The surface this binder covers on the bacterial flagellar protein FlgN is mostly helical, with exposed hydrophobic side chains set among acidic and basic ones. The binder is a 77-residue minibinder that lays its first two helices across it. All structures and binding effects described here are predicted, not measured.

Target sequence: MIKNLLEKKLALLEELKGQLQEQAKAVDEDDEPLLSRILDAKEKVIESLIKDDRELDKQVAALDEKNRVAIANRLQEIGIQIEKETEKIAEMENDCEKKLMNERFDLFEKMKSLKNGRTLLKGYGSSPRIKPKFKGSI

Starting binder: GKQSYKEYLLDEFPMIIVLKEILDTALEKFKDDPEKISEVMDVLMDSYNEISKLNKPYKDFFELLNKRLDKIGFFKN

Each round changes the binder and compares it with the reference, the best design so far.

Q: How do Ile16→Val, Ile17→Val, Lys20→Ala and Ile37→Ala together alter affinity for FlgN?

A: They are predicted to lower it, so the reference stays. Ala20 still touches target Leu107 but cannot form lysine's salt bridges to Asp30 and Glu103, a plausible cause. Val16 keeps its partners, Val17 only grazes target Asp30, and Ala37 loses a marginal contact.

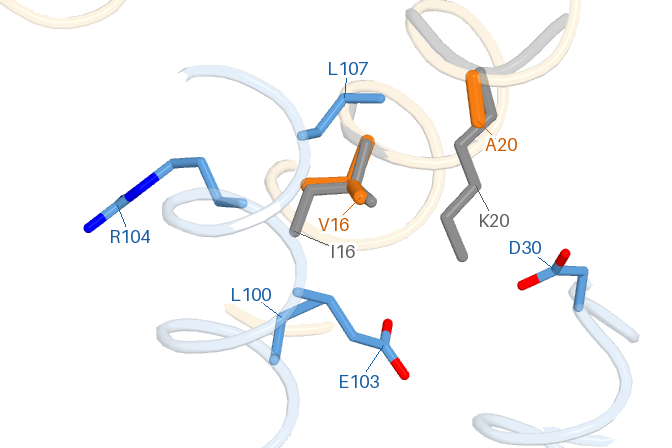
Lys20→Ala and Ile16→Val near target Asp30, Leu100, Glu103, Arg104 and Leu107, with old side chains gray, new ones orange and target residues blue. Each close-up shows one of several predicted models, with close polar atoms joined by dashes; the text follows the consensus of the predictions, so the two can differ.

Q: True or false: Lys6→Met with Met45→Asp strengthens binding.

A: False; predicted binding is essentially unchanged, and neither is kept. Met6 still packs against target Leu39 but gives up salt bridges to Asp40 and Glu43. On the second helix, Asp45 trades methionine's broad packing for a salt bridge to target Lys115, which may offset the losses.

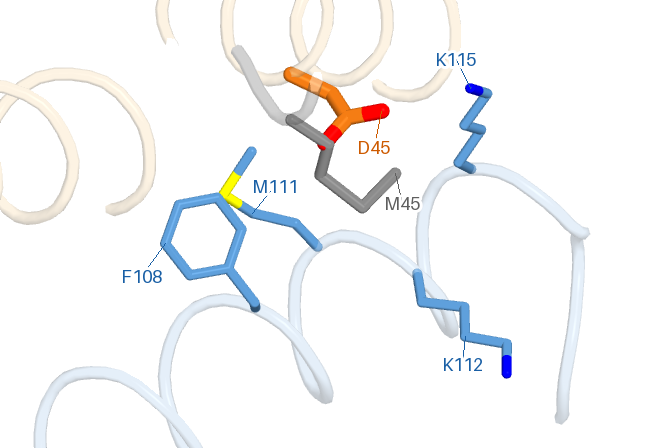
Met45→Asp beside target Phe108, Met111, Lys112 and Lys115.

Q: Tyr5→Glu with Ser38→Ala: good idea or bad idea for binding?

A: Neither, really. Modelled binding holds steady, and the reference stands. Glu5 replaces tyrosine's hydrogen bonds to target Glu93 with a nearby like charge. Ala38 loses a hydrogen bond to the backbone of target Lys115 but packs against Lys115 and Arg118. These hydrogen bonds appear dispensable.

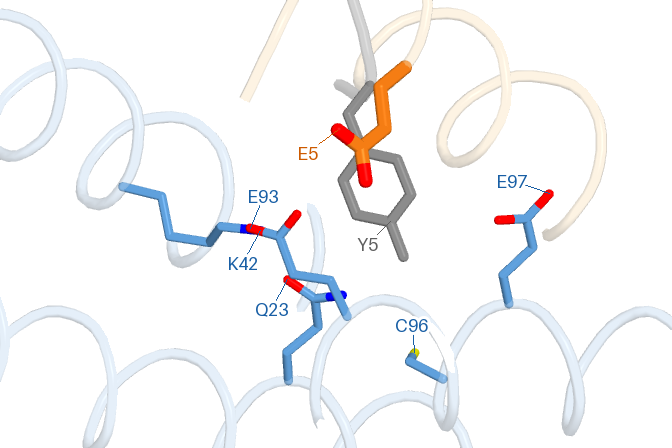
Tyr5→Glu near target Glu93 and Glu97.

Q: Is the variant with Lys31→Met, Met41→Tyr, Leu44→Ala and Asn49→Phe predicted to be the better binder?

A: No, it is predicted far worse and is dropped. It has no reliable placement on FlgN, so its contacts are unknown. In the reference, binder Met41 and Leu44 both cover target Met111, while Lys31 and Asn49 touch little or nothing. Disturbing that hydrophobic fit is a reasonable suspicion.

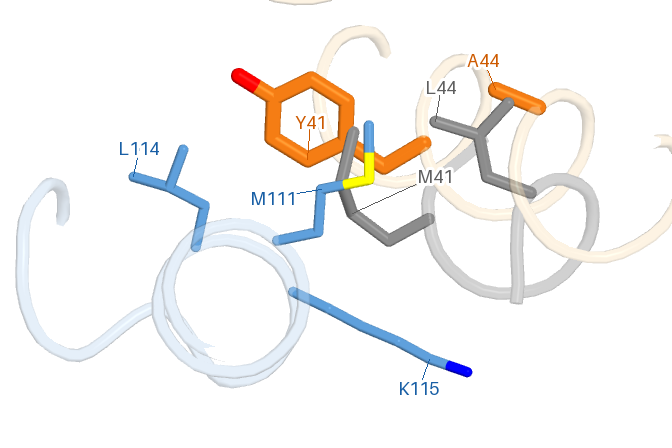
Met41→Tyr and Leu44→Ala with target Met111, Leu114 and Lys115.

Q: If we swap in Met41→Phe and Met45→Leu, does the binder hold on any differently?

A: Yes, its predicted hold is much weaker, so both are discarded. The new residues still reach target Met111, but both lose Lys115, as does binder Ser38, and Leu45 also loses Lys112. Since position 45 accepted aspartate earlier, suspicion falls on a rigid ring replacing flexible Met41.

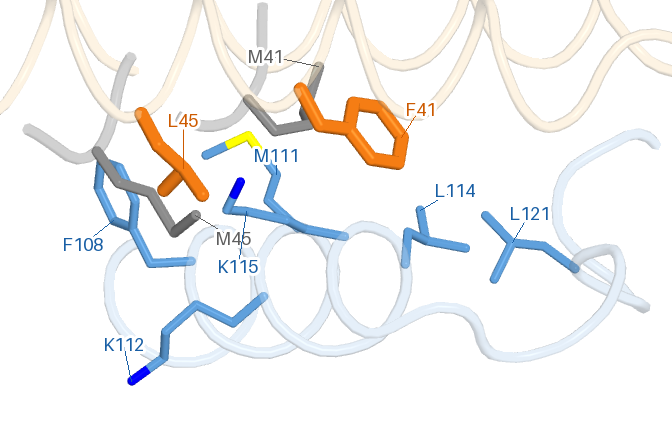
Met41→Phe and Met45→Leu against target Phe108, Met111, Lys112, Leu114 and Lys115.

Q: After Pro14→Gly and Leu27→Val, does the binder bind more or less avidly?

A: More avidly, by prediction, and this becomes the reference. Val27 keeps leucine's contact with target Leu114, and Gly14 merely brushes target Glu32. Nearby, binder Leu10 gains target Leu35 and binder Phe13 gains Asp31. Removing a proline may let the first helix settle better, though the changes are not tested separately.

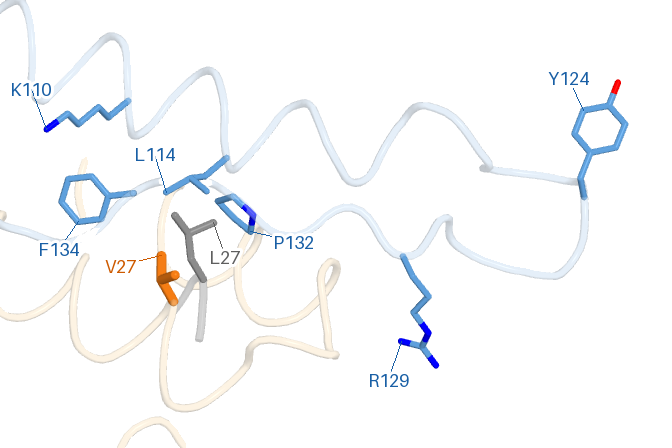
Leu27→Val near target Lys110 and Leu114.

Q: What do Phe13→Leu and Phe62→Ile do to affinity?

A: They are predicted to raise it, and both carry forward. Leu13 keeps target Asp30, Glu32, Leu35 and Leu100 while releasing Val27 and Asp31. Binder Ile16 and Lys20 now pack against target Glu103, so the smaller side chain may seat the helix better. Position 62, on the third helix, stays off the target but could affect the fold.

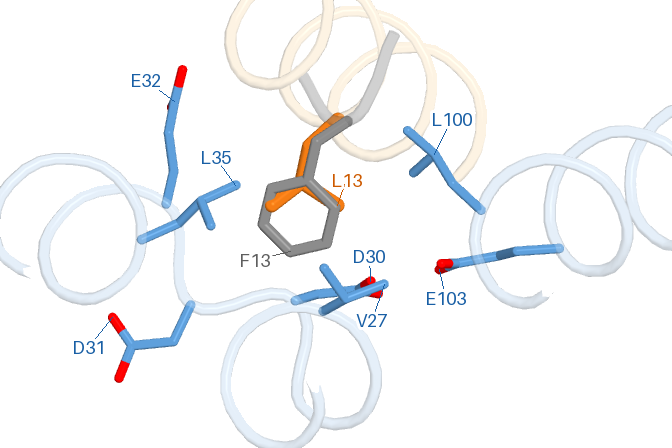
Phe13→Leu among target Val27, Asp30, Asp31, Glu32, Leu35 and Leu100.

Q: True or false: Leu13→Asp with Lys20→Ile strengthens binding.

A: False; predicted binding is far weaker, with no dependable binding geometry, and the reference remains. Aspartate would put a negative charge among target leucines and beside Asp30 and Glu32. Isoleucine would remove the salt bridges to target Asp30 and Glu103. Either could be costly.

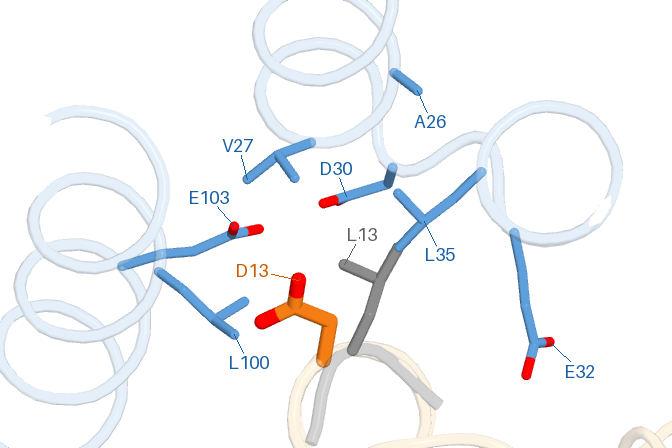
Leu13→Asp, laid onto the earlier design's pose, near target Asp30, Glu32, Leu35 and Leu100.

Q: Leu13→Phe, Leu23→Lys, Ser38→His and Tyr48→Phe: good idea or bad idea?

A: Modelled binding drops, so the set is left behind. Phe13 recovers its earlier contacts, and His38 keeps serine's. Phe48 still packs against target Arg104 and Phe108 but lacks the hydroxyl that bonded to Arg104. Lys23 brings a charge against target Leu107, Met111 and Leu114. Those last two changes are plausible costs.

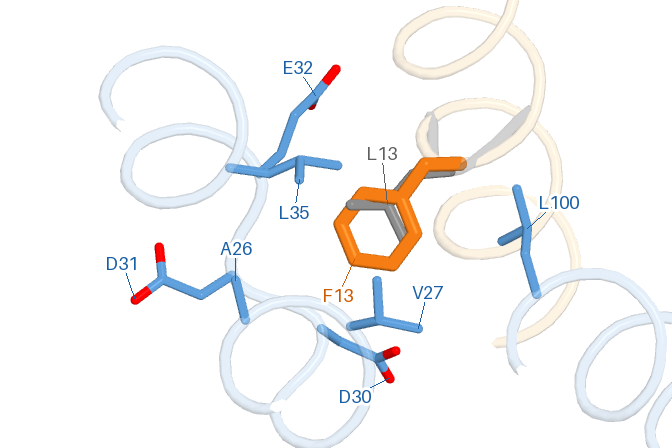
Leu13→Phe near target Val27, Asp30, Glu32, Leu35 and Leu100, with the old binder laid onto the new pose.

Q: Is the Leu10→Ile, Ile16→Leu variant predicted to bind better?

A: No, it is predicted comparable and is not adopted. Ile10 exchanges target Leu35 for Glu32 while keeping Ser36 and Leu39. Leu16 keeps target Arg104 but loses Glu103. Both sites seem to accept a similarly sized hydrophobic residue.

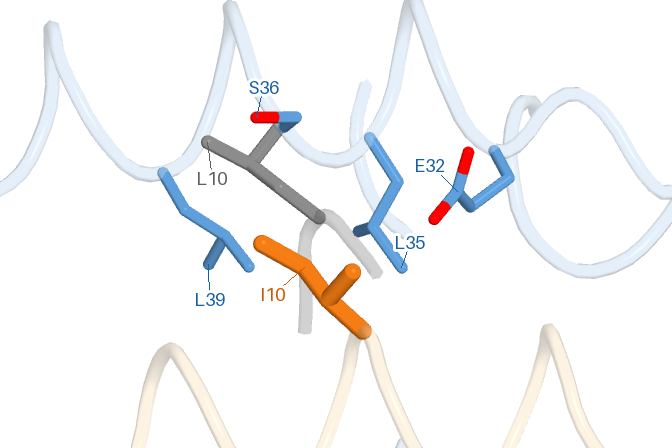
Leu10→Ile beside target Glu32, Leu35, Ser36 and Leu39.

Q: With Leu10→Gln, Leu13→Pro, Gly14→Met and Ile16→Arg, does the binder hold on any differently?

A: Yes, its predicted hold weakens greatly, and the reference stays. No trustworthy complex emerges, so we can only reason from the old one. Pro13 could distort the helix where it meets target Leu35 and Leu100, and Arg16 would face a like charge in target Arg104.

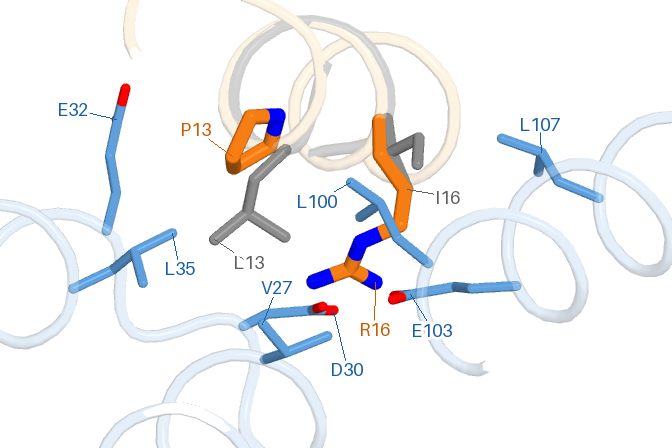
Leu13→Pro and Ile16→Arg, laid onto the earlier design's pose, near target Leu35, Leu100, Glu103 and Leu107.

Q: After Gln3→Arg, Ser52→Ala, Tyr58→Lys and Asp70→Lys, is binding more or less avid?

A: More avid, as computed, making this the new reference. None of the old residues touches FlgN steadily, but Lys58 reaches from the third helix to form a salt bridge with target Glu32. That is the most visible explanation, although the added positive charge overall could also suit this acidic region.

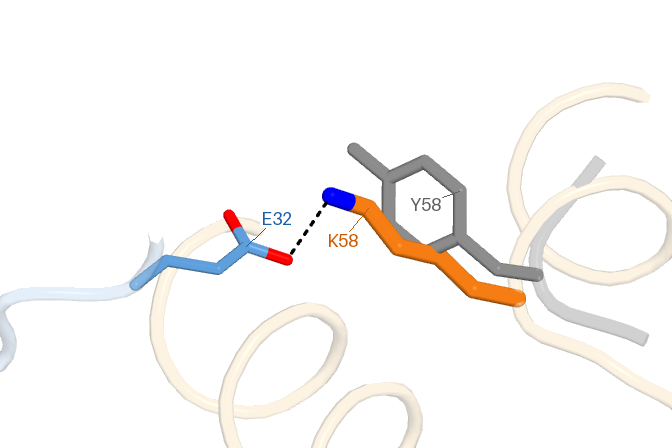
Tyr58→Lys with target Glu32.

Q: How do Lys31→Ser and Asp42→Thr affect affinity?

A: They are expected to leave it about the same, and neither is kept. Binder position 31 lies in a loop without steady target contact. Thr42 loses aspartate's salt bridge to target Lys115, while a new one between binder Glu21 and target Lys133 may compensate.

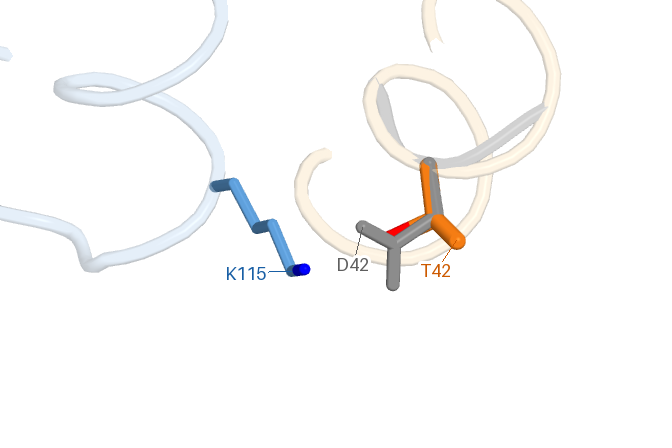
Asp42→Thr near target Lys115, with the old binder laid onto the new pose.

Q: True or false: Leu10→Tyr with Lys58→Tyr strengthens binding.

A: False; predicted binding gets weaker, and the reference holds. Tyr58 gives up the salt bridge to target Glu32. Bulky Tyr10 touches target Glu32 and Ser36 but leaves Leu35 and Leu39, and binder Leu9 loses Leu39 too. The result fits a useful role for Lys58 without isolating it.

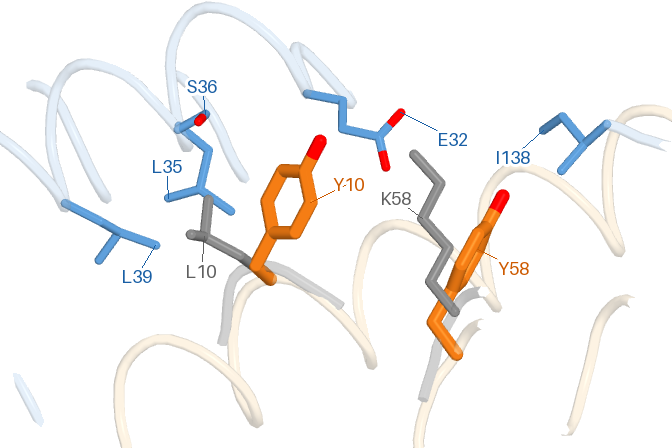
Leu10→Tyr and Lys58→Tyr around target Glu32, Leu35, Ser36 and Leu39.

Q: Val27→Pro with Asn49→Lys: good idea or bad idea?

A: Neither; predicted binding holds steady, so the reference is unchanged. Pro27 still meets target Leu114, and Lys49 still meets Phe108. Proline may be tolerated here because it sits toward the end of the first helix.

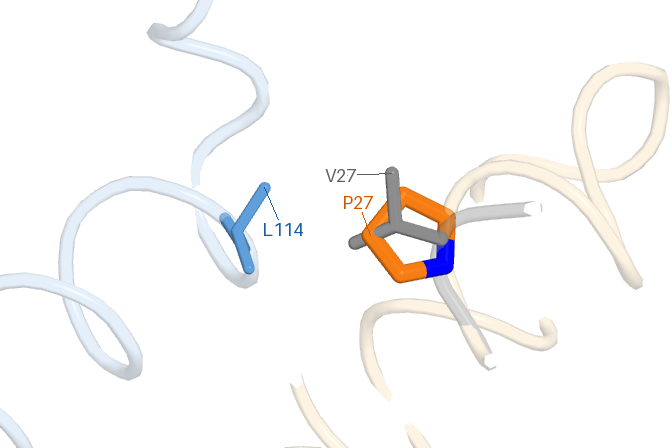
Val27→Pro beside target Leu114, with the old binder laid onto the new pose.

Q: Is the variant with Lys6→Met, Leu10→Gln, Leu13→Phe and Leu19→Ala predicted to be the better binder?

A: No, it is predicted comparable and is set aside. Met6 again loses its salt bridges, while Gln10 trades packing on target leucines for a hydrogen bond to Ser36. Phe13 spreads onto target Val27 and Asp31, and Ala19 retains Leu107. Gains and losses may balance, and phenylalanine evidently remains workable at 13.

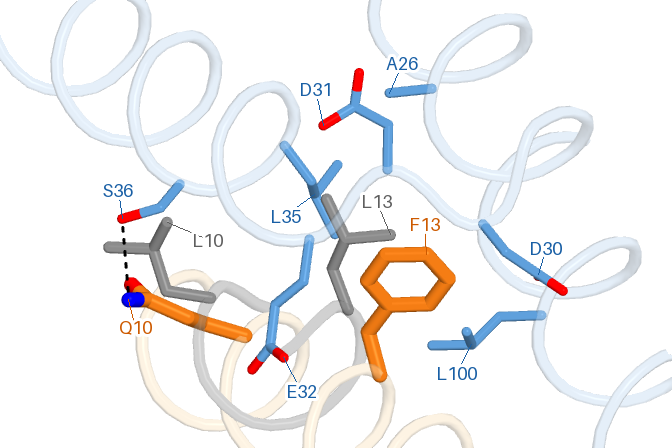
Leu13→Phe and Leu10→Gln near target Asp30, Asp31, Glu32, Leu35, Ser36 and Leu100.

The best design overall carries Gln3→Arg, Phe13→Leu, Pro14→Gly, Leu27→Val, Ser52→Ala, Tyr58→Lys, Phe62→Ile and Asp70→Lys. It is predicted to bind far better than the starting binder, with a confidently modelled interface.

Final binder: GKRSYKEYLLDELGMIIVLKEILDTAVEKFKDDPEKISEVMDVLMDSYNEIAKLNKPKKDFIELLNKRLKKIGFFKN

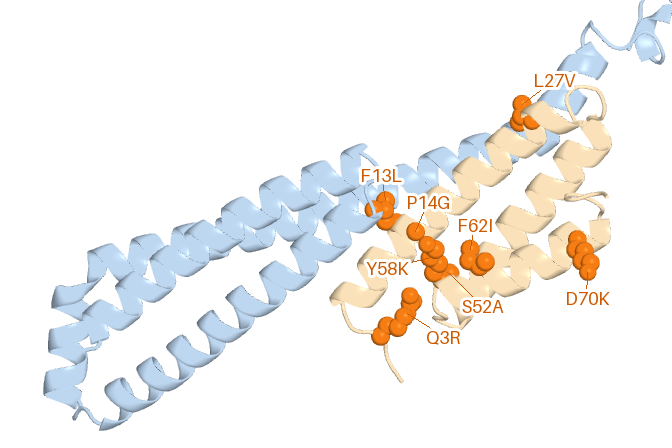
The whole final complex, with FlgN pale blue, the binder pale orange and side chains that differ from the start as orange spheres.

Because every round combines changes, lessons about single positions are inferences. On the first helix, the predictions favor a hydrophobic residue at binder position 13, leucine in the best design, against target Leu35 and Leu100. Aliphatic side chains suit 10, 16 and 23, although 10 also accepts glutamine. They favor lysine at 20 for target Asp30 and Glu103, and at 58 for Glu32.

On the second helix, they favor Met41 and Leu44 over target Met111, with Tyr48 bonding to Arg104 and packing against Phe108. Binder positions 5, 6, 38, 42 and 45 look more forgiving. The predictions argue against aspartate or proline at 13, aromatic rings at 10 or 41, positive charge at 16 or 23, and removing the charge at 20.